# Side-chain swaps in a minibinder against a transposase

The target was a DDE domain-containing protein of the IS204/IS1001/IS1096/IS1165 transposase group, from Bacilli: MPHQHDIRNLIQIQDENIIFQEPMTEEREVKGQAALILHATLTYTPHCCAKCGVVNQDCTIIKNGTQESMITLPFHPFKPFYLCLRKQRFYCRSCGKTFMASTHLVNFNCFIANPLKAGVAFEASRAVSYKDIAERFNISWSSVARFARLAAKERRKGPKSLPAHLSFDEFKYKKGKMAFDYIDAATGQILGIVSGRTQYKITQHFISQYSLKDRQQVQTVTIDMNAGYVSCIRELFPQAKIIIDRFHLVQLINRSFNQTRIQYMNQLKSNSSDQKK

The starting design was a 94-residue minibinder: GDDDEEDDAEVAAMEKLIEAGKASVEEIFAALLKYKGRKQSAKLLFSLYNKLVSKGKSSVQADLMIALVYNAIQTGDPERIEKVQEILESLLNN

A model of the two together, with the target as the first chain:
Amino acid sequence: MPHQHDIRNLIQIQDENIIFQEPMTEEREVKGQAALILHATLTYTPHCCAKCGVVNQDCTIIKNGTQESMITLPFHPFKPFYLCLRKQRFYCRSCGKTFMASTHLVNFNCFIANPLKAGVAFEASRAVSYKDIAERFNISWSSVARFARLAAKERRKGPKSLPAHLSFDEFKYKKGKMAFDYIDAATGQILGIVSGRTQYKITQHFISQYSLKDRQQVQTVTIDMNAGYVSCIRELFPQAKIIIDRFHLVQLINRSFNQTRIQYMNQLKSNSSDQKK
Amino acid sequence: GDDDEEDDAEVAAMEKLIEAGKASVEEIFAALLKYKGRKQSAKLLFSLYNKLVSKGKSSVQADLMIALVYNAIQTGDPERIEKVQEILESLLNN
């Protein structure tokens, strides 16, 4: 059987404070259906009280029982899939209040895993009925509507549309980690950053942030000659012409050549306009 | 295509290969990716479940493995797909 860290990664539980128990798996009837249950605990040493903010020194914050939660996990093809999470409760000796261990897996007072919410939002952006989404993801219709509404609200906080002309620039931000930004090619405005350059990461970013209608507005996409993501760019921006930046001129502008780079860019900009004709 | 007789025949043939132990992990995943989001992928996953049970896995262990395969396919993440292929290869070949 796979190791805990492999299971955690494969089902998108990215919290090392969540430790699977033995026996880890159980089949149990839930709401009249046989369900797959994973058993885990969530505990850690808090740095401060979540209620009053006092720093945890010399047992200011102590353990105070546990509470179990049943969390709906991403869809299993044959049956409902849950995490039975035993969360540590803490007591603060300074303020006299209690608080529960928290995790990025679920928001406060939620019983639906965050990766599942992202899947629901994606399906809701694709002309799929909320009833079908609710059945597929083993959640209520009202939860589907809420997650779809929240996802639409998140899109409104960021850029709501894409400009006619995009440019991508790659950069290394950590050892072994690549990301790229995308900018409005006409204004130079940075529109966003993707934390990697694999086709999967690029596709997930744009599908989750921009509707097909938004992406269809893009008329050109400028990319590096050595880019390994050309095919996914064609799929993401079906109306766009792909322009290859053979000279890496954006990267040269960000380096040490001031006046010469400006003159060279102006010269190439003029020639590029003639070539488009 | 949803009612393509050629697709259904291909899937039925692959189902038999999976249950007979004659399908490679690569062939299984190629089929799962080809039919991603369609009824044929569920049939393939059920054949894989049956194969795992026939190799001595409990129903719960087989269910967990199917959940891992399904989630890797649904994400489309090549790193997750590669990892789950390695795990599945180990289970099916030993």

The binder's third and fourth helices met a target loop bearing F75, H76, P77, F78 and K79, with the fourth also reaching strand residues T25 and L36. Its fifth helix lay against target P2, D6, N9 and L10.

Every structure and binding effect described here was computed, not measured. Each mutant was compared with the parent sequence, meaning the best design up to that point.

## Y70K

This mutant was likely a far looser binder than the parent sequence, and no reliable complex was predicted. Binder Y70, on helix 4, had rested against target F75 and P77. A flexible, charged lysine probably could not replace the aromatic face presented to those rings.

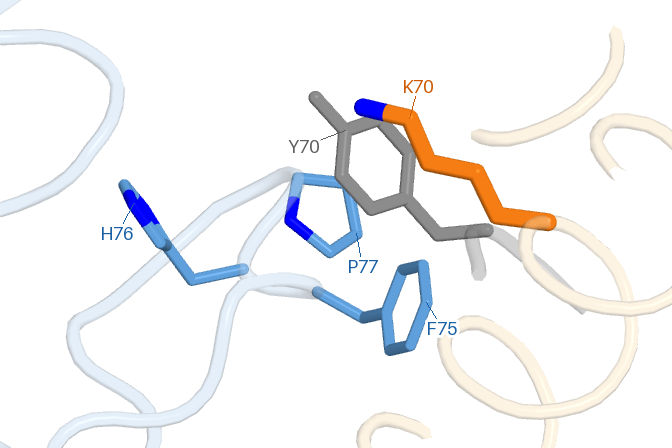
Y70K beside target F75, H76 and P77, with the old side chain gray, the new one orange and target residues blue. Here and below, any dashes link polar atoms that lie close in one sampled model; only those that persist from model to model count as bonds in the text.

## D63F

Bearing D63F, the binder was predicted to bind far less strongly. D63, on helix 4, had formed a salt bridge with target K79, a backbone hydrogen bond to H76 and a contact with L36. The mutant's placement was uncertain, but losing the salt bridge and adding bulk plausibly outweighed any relief from the like charge of target E27.

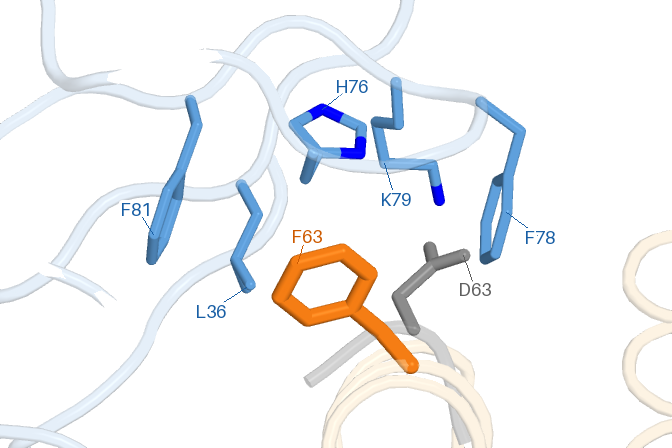
D63F with target L36, H76, F78, K79 and F81.

## L68R

The L68R mutant was modelled as engaging the target far more weakly, without a dependable binding position. L68, on helix 4, had touched target L10. Arginine presumably brought charge into a hydrophobic patch that could not compensate for it.

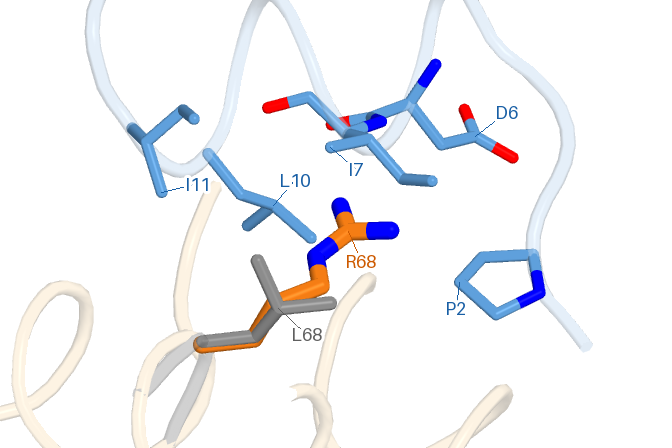
L68R, overlaid on the earlier design's pose, with target P2, D6, I7, L10 and I11.

## L68F

The predicted outlook for L68F was neutral, and leucine stayed. Phenylalanine preserved the contact with target L10 and reached I7 and I11 as well. The patch apparently accepted a larger nonpolar group without rewarding it.

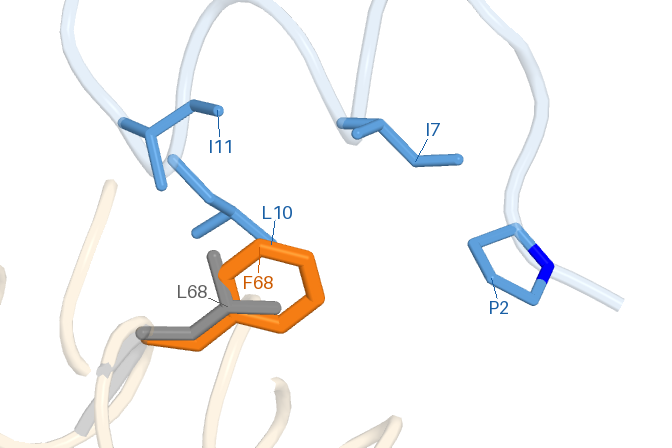
L68F with target P2, I7, L10 and I11.

## I66Y

I66Y was computed to be highly unfavorable. The helix 4 isoleucine had nestled against target H76, P77 and F78. The mutant yielded no trustworthy arrangement, so crowding of this loop by the longer tyrosine remained only an inference.

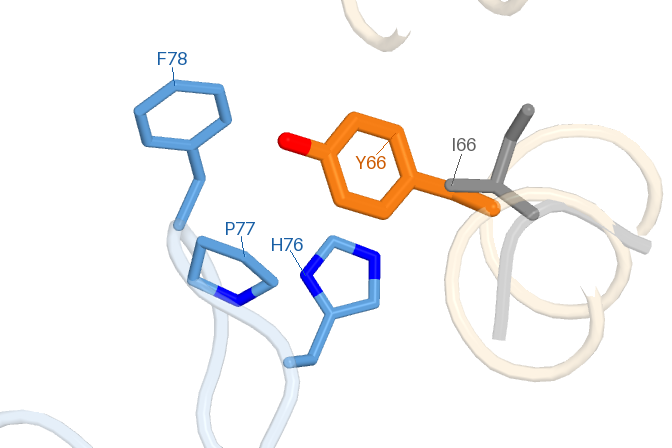
I66Y with target H76, P77 and F78.

## R80K

R80K brought no real change in predicted binding and was not kept. R80, on helix 5, had hydrogen-bonded to the backbone of target N9 and leaned on L10. Lysine, also long and positive, did both and added packing against N9.

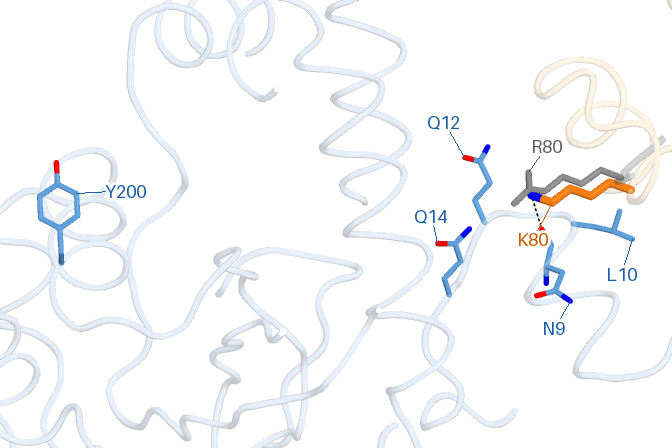
R80K with target N9, L10, Q12, Q14 and Y200.

## R80L

This mutant was likely on par with the parent sequence, which was retained. Leucine lost the hydrogen bond to target N9 but still touched L10, while binder V60 and D63 gained contacts elsewhere. Neither the charge nor that bond seemed essential.

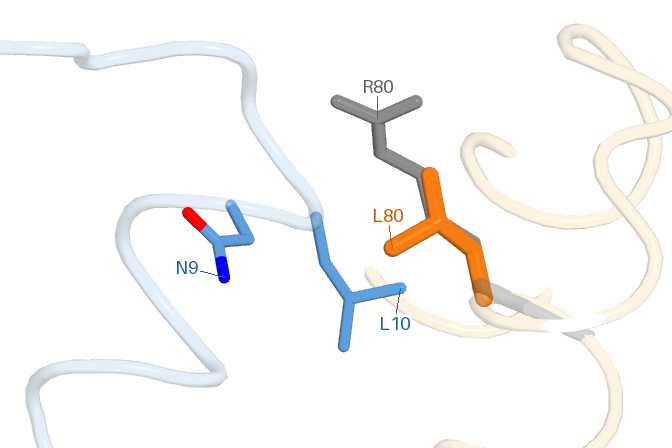
R80L with target N9 and L10, the old binder overlaid on the new pose.

## V84A

With V84A, the binder was expected to bind more strongly, and this mutant became the parent sequence. Both valine and alanine at this helix 5 position touched target L10. New contacts appeared between binder V60 and target E27, binder L64 and target M24, and binder R80 and target N9. The smaller, helix-favoring alanine may have let the binder settle more comfortably.

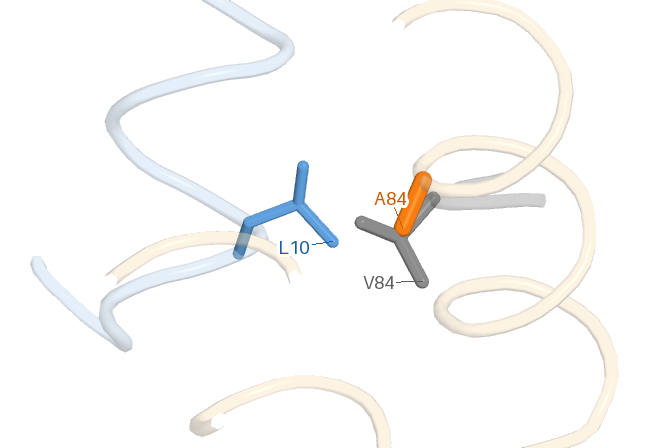
V84A with target L10.

## A42K

The A42K mutant was predicted to engage the target more strongly, and the swap was carried forward alongside V84A. On helix 3, alanine had only grazed target F78, and lysine merely brushed P77 and F78. Binder L64 also lost touch with target M24. These contacts did not explain the gain.

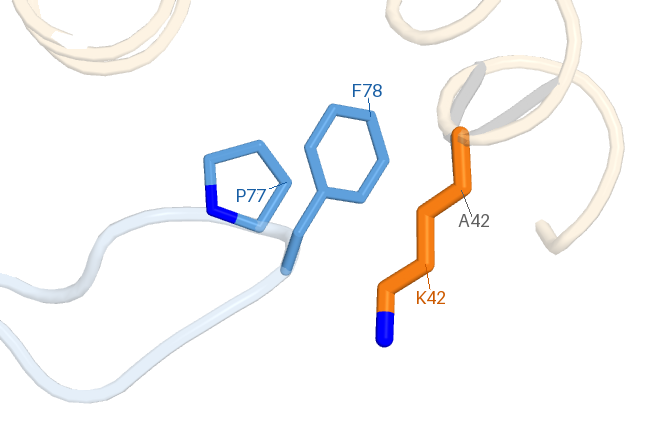
A42K with target P77 and F78, the old binder overlaid on the new pose.

## K83A

The computed outlook for K83A was negative. The helix 5 lysine had lain against target D6, whereas alanine made no lasting contact with the target. The side chain was probably too short to span the gap.

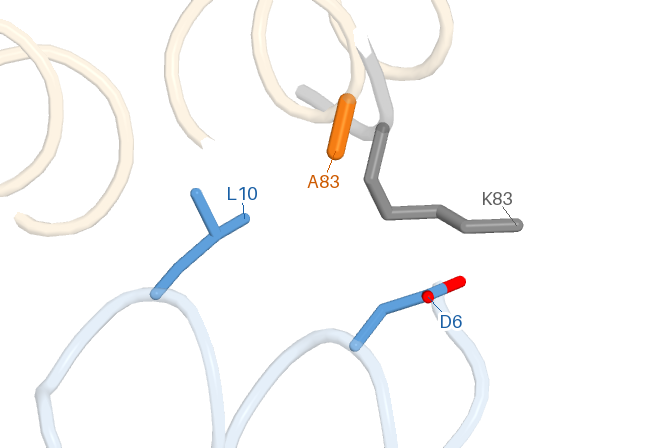
K83A with target D6 and L10.

## V60S

V60S had no clear effect on modelled binding, so valine remained. On helix 4, it had packed against target T25 and E27, while serine hydrogen-bonded to T25. At this polar strand, the two interactions appeared to be an even trade.

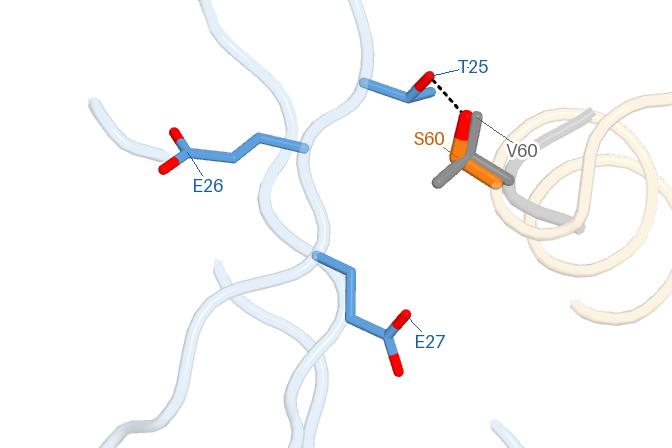
V60S with target T25, E26 and E27.

## R80F

R80F gave a worse predicted binder. Phenylalanine touched target L10 but gave up arginine's packing and hydrogen bonds with N9, and binder T75 lost contact with target Q12. Since leucine had been tolerated without those bonds, albeit in an earlier parent sequence, the rigid ring may have been the greater problem.

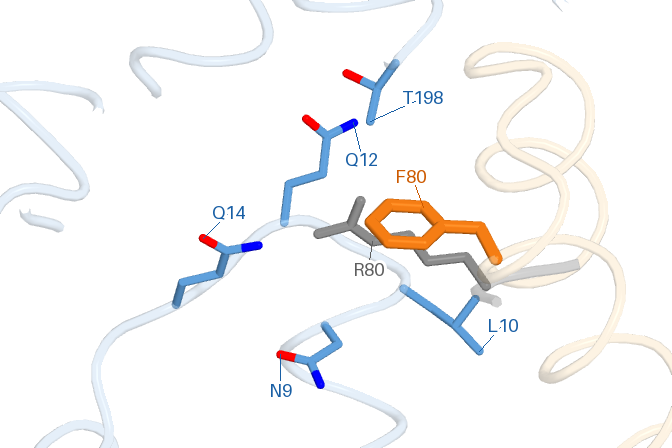
R80F with target N9, L10, Q12, Q14 and T198.

## L68H

This mutant likely bound far more loosely, and its position on the target was unresolved. In the current parent sequence, L68 touched both target I7 and L10. Because phenylalanine had been accepted earlier, histidine's polarity was a more plausible cause than its ring shape.

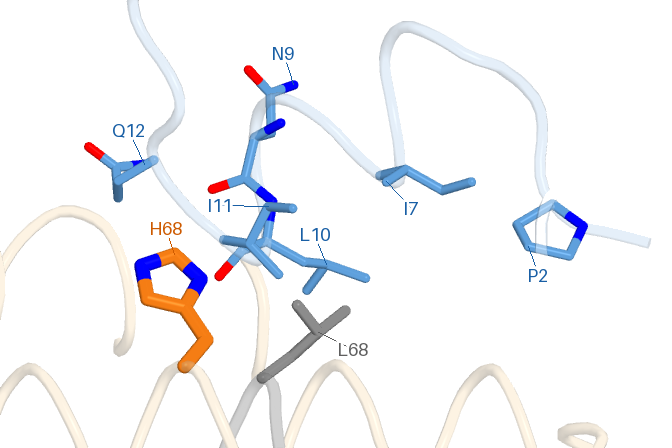
L68H with target P2, I7, N9, L10, I11 and Q12.

## L68V

Carrying L68V, the binder was computed to bind less strongly. Valine held on to target L10 but no longer reached I7. Contacts shifted elsewhere, with binder L64 picking up target I7, yet these did not make up the deficit. Position 68 seemed to need length as well as hydrophobicity.

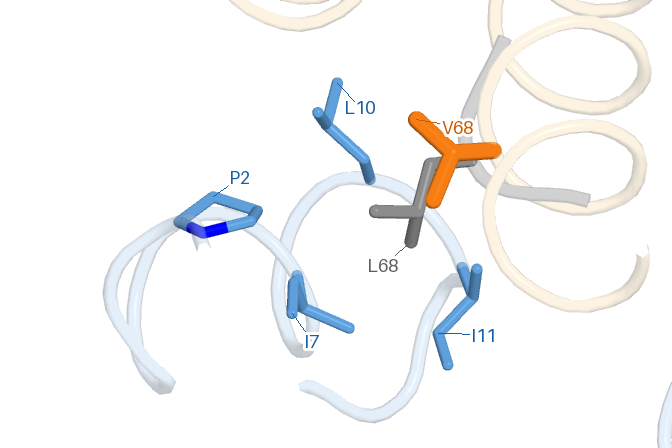
L68V with target P2, I7, L10 and I11.

## F46W

The F46W mutant was modelled as engaging the target about as strongly as the parent sequence and was not adopted. Either aromatic side chain on helix 3 rested on target F78, and the larger ring found no additional partner.

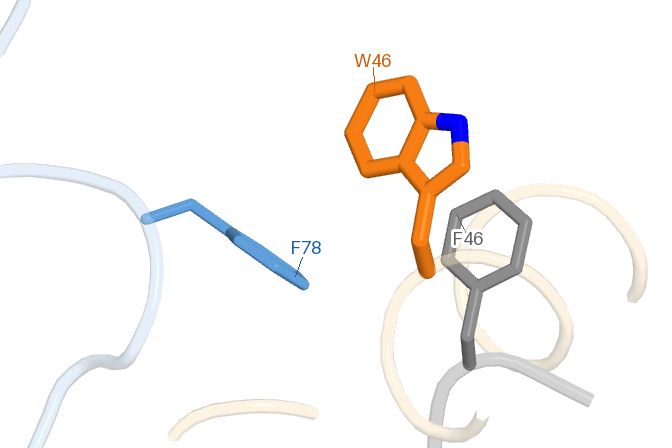
F46W with target F78.

## K83L

The predicted outlook for K83L was neutral, leaving lysine in place. Leucine touched target D6 and L10, while binder R80 lost its packing against target N9. Taken with the alanine result, this suggested that reach mattered more than positive charge at position 83.

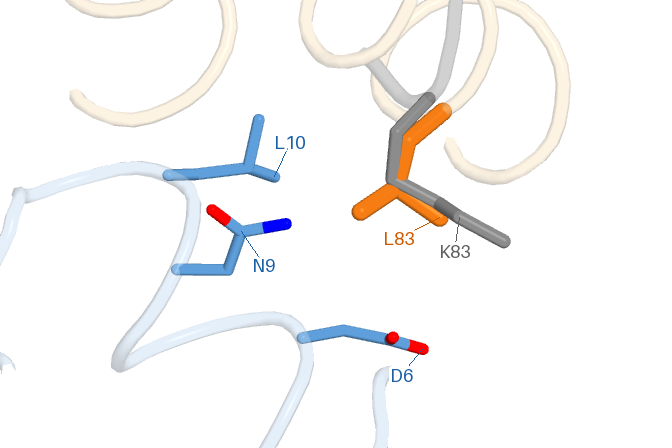
K83L with target D6, N9 and L10.

## The resulting design

The best design carried A42K/V84A and was predicted to bind far better than the starting design: GDDDEEDDAEVAAMEKLIEAGKASVEEIFAALLKYKGRKQSKKLLFSLYNKLVSKGKSSVQADLMIALVYNAIQTGDPERIEKAQEILESLLNN

Its confidently modelled interface also included hydrogen bonds from binder L33 to target S231 and from binder K36, T75 and G76 to target Q199, plus a salt bridge between binder E79 and target R197. None of these binder positions was varied, so their contributions were untested.

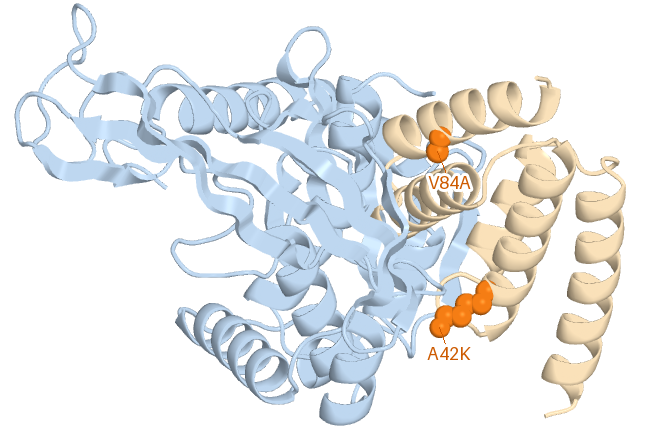
The final complex, with the target pale blue, the binder pale orange and side chains differing from the start shown as orange spheres.

## What this target wants

The predictions favored a well-fitted helix 4: aspartate at binder position 63 to pair with target K79, isoleucine at 66 against P77 and F78, and tyrosine at 70 against F75 and P77. Each was tested with only one alternative. Position 68 needed a sizeable nonpolar side chain, leucine or phenylalanine, for target I7 and L10.

On helix 5, the predictions preferred alanine to valine at 84, and enough length at 83, from lysine or leucine, to reach target D6. Position 80 accepted arginine, lysine or leucine. Elsewhere, lysine at 42 helped for unclear reasons, position 46 took phenylalanine or tryptophan, and 60 took valine or serine.

The largest predicted losses came from charged or polar groups at binder position 68, lysine at 70, and bulky rings at 63 or 66. Valine at 68, phenylalanine at 80 and alanine at 83 were less costly, but the predictions favored avoiding them too.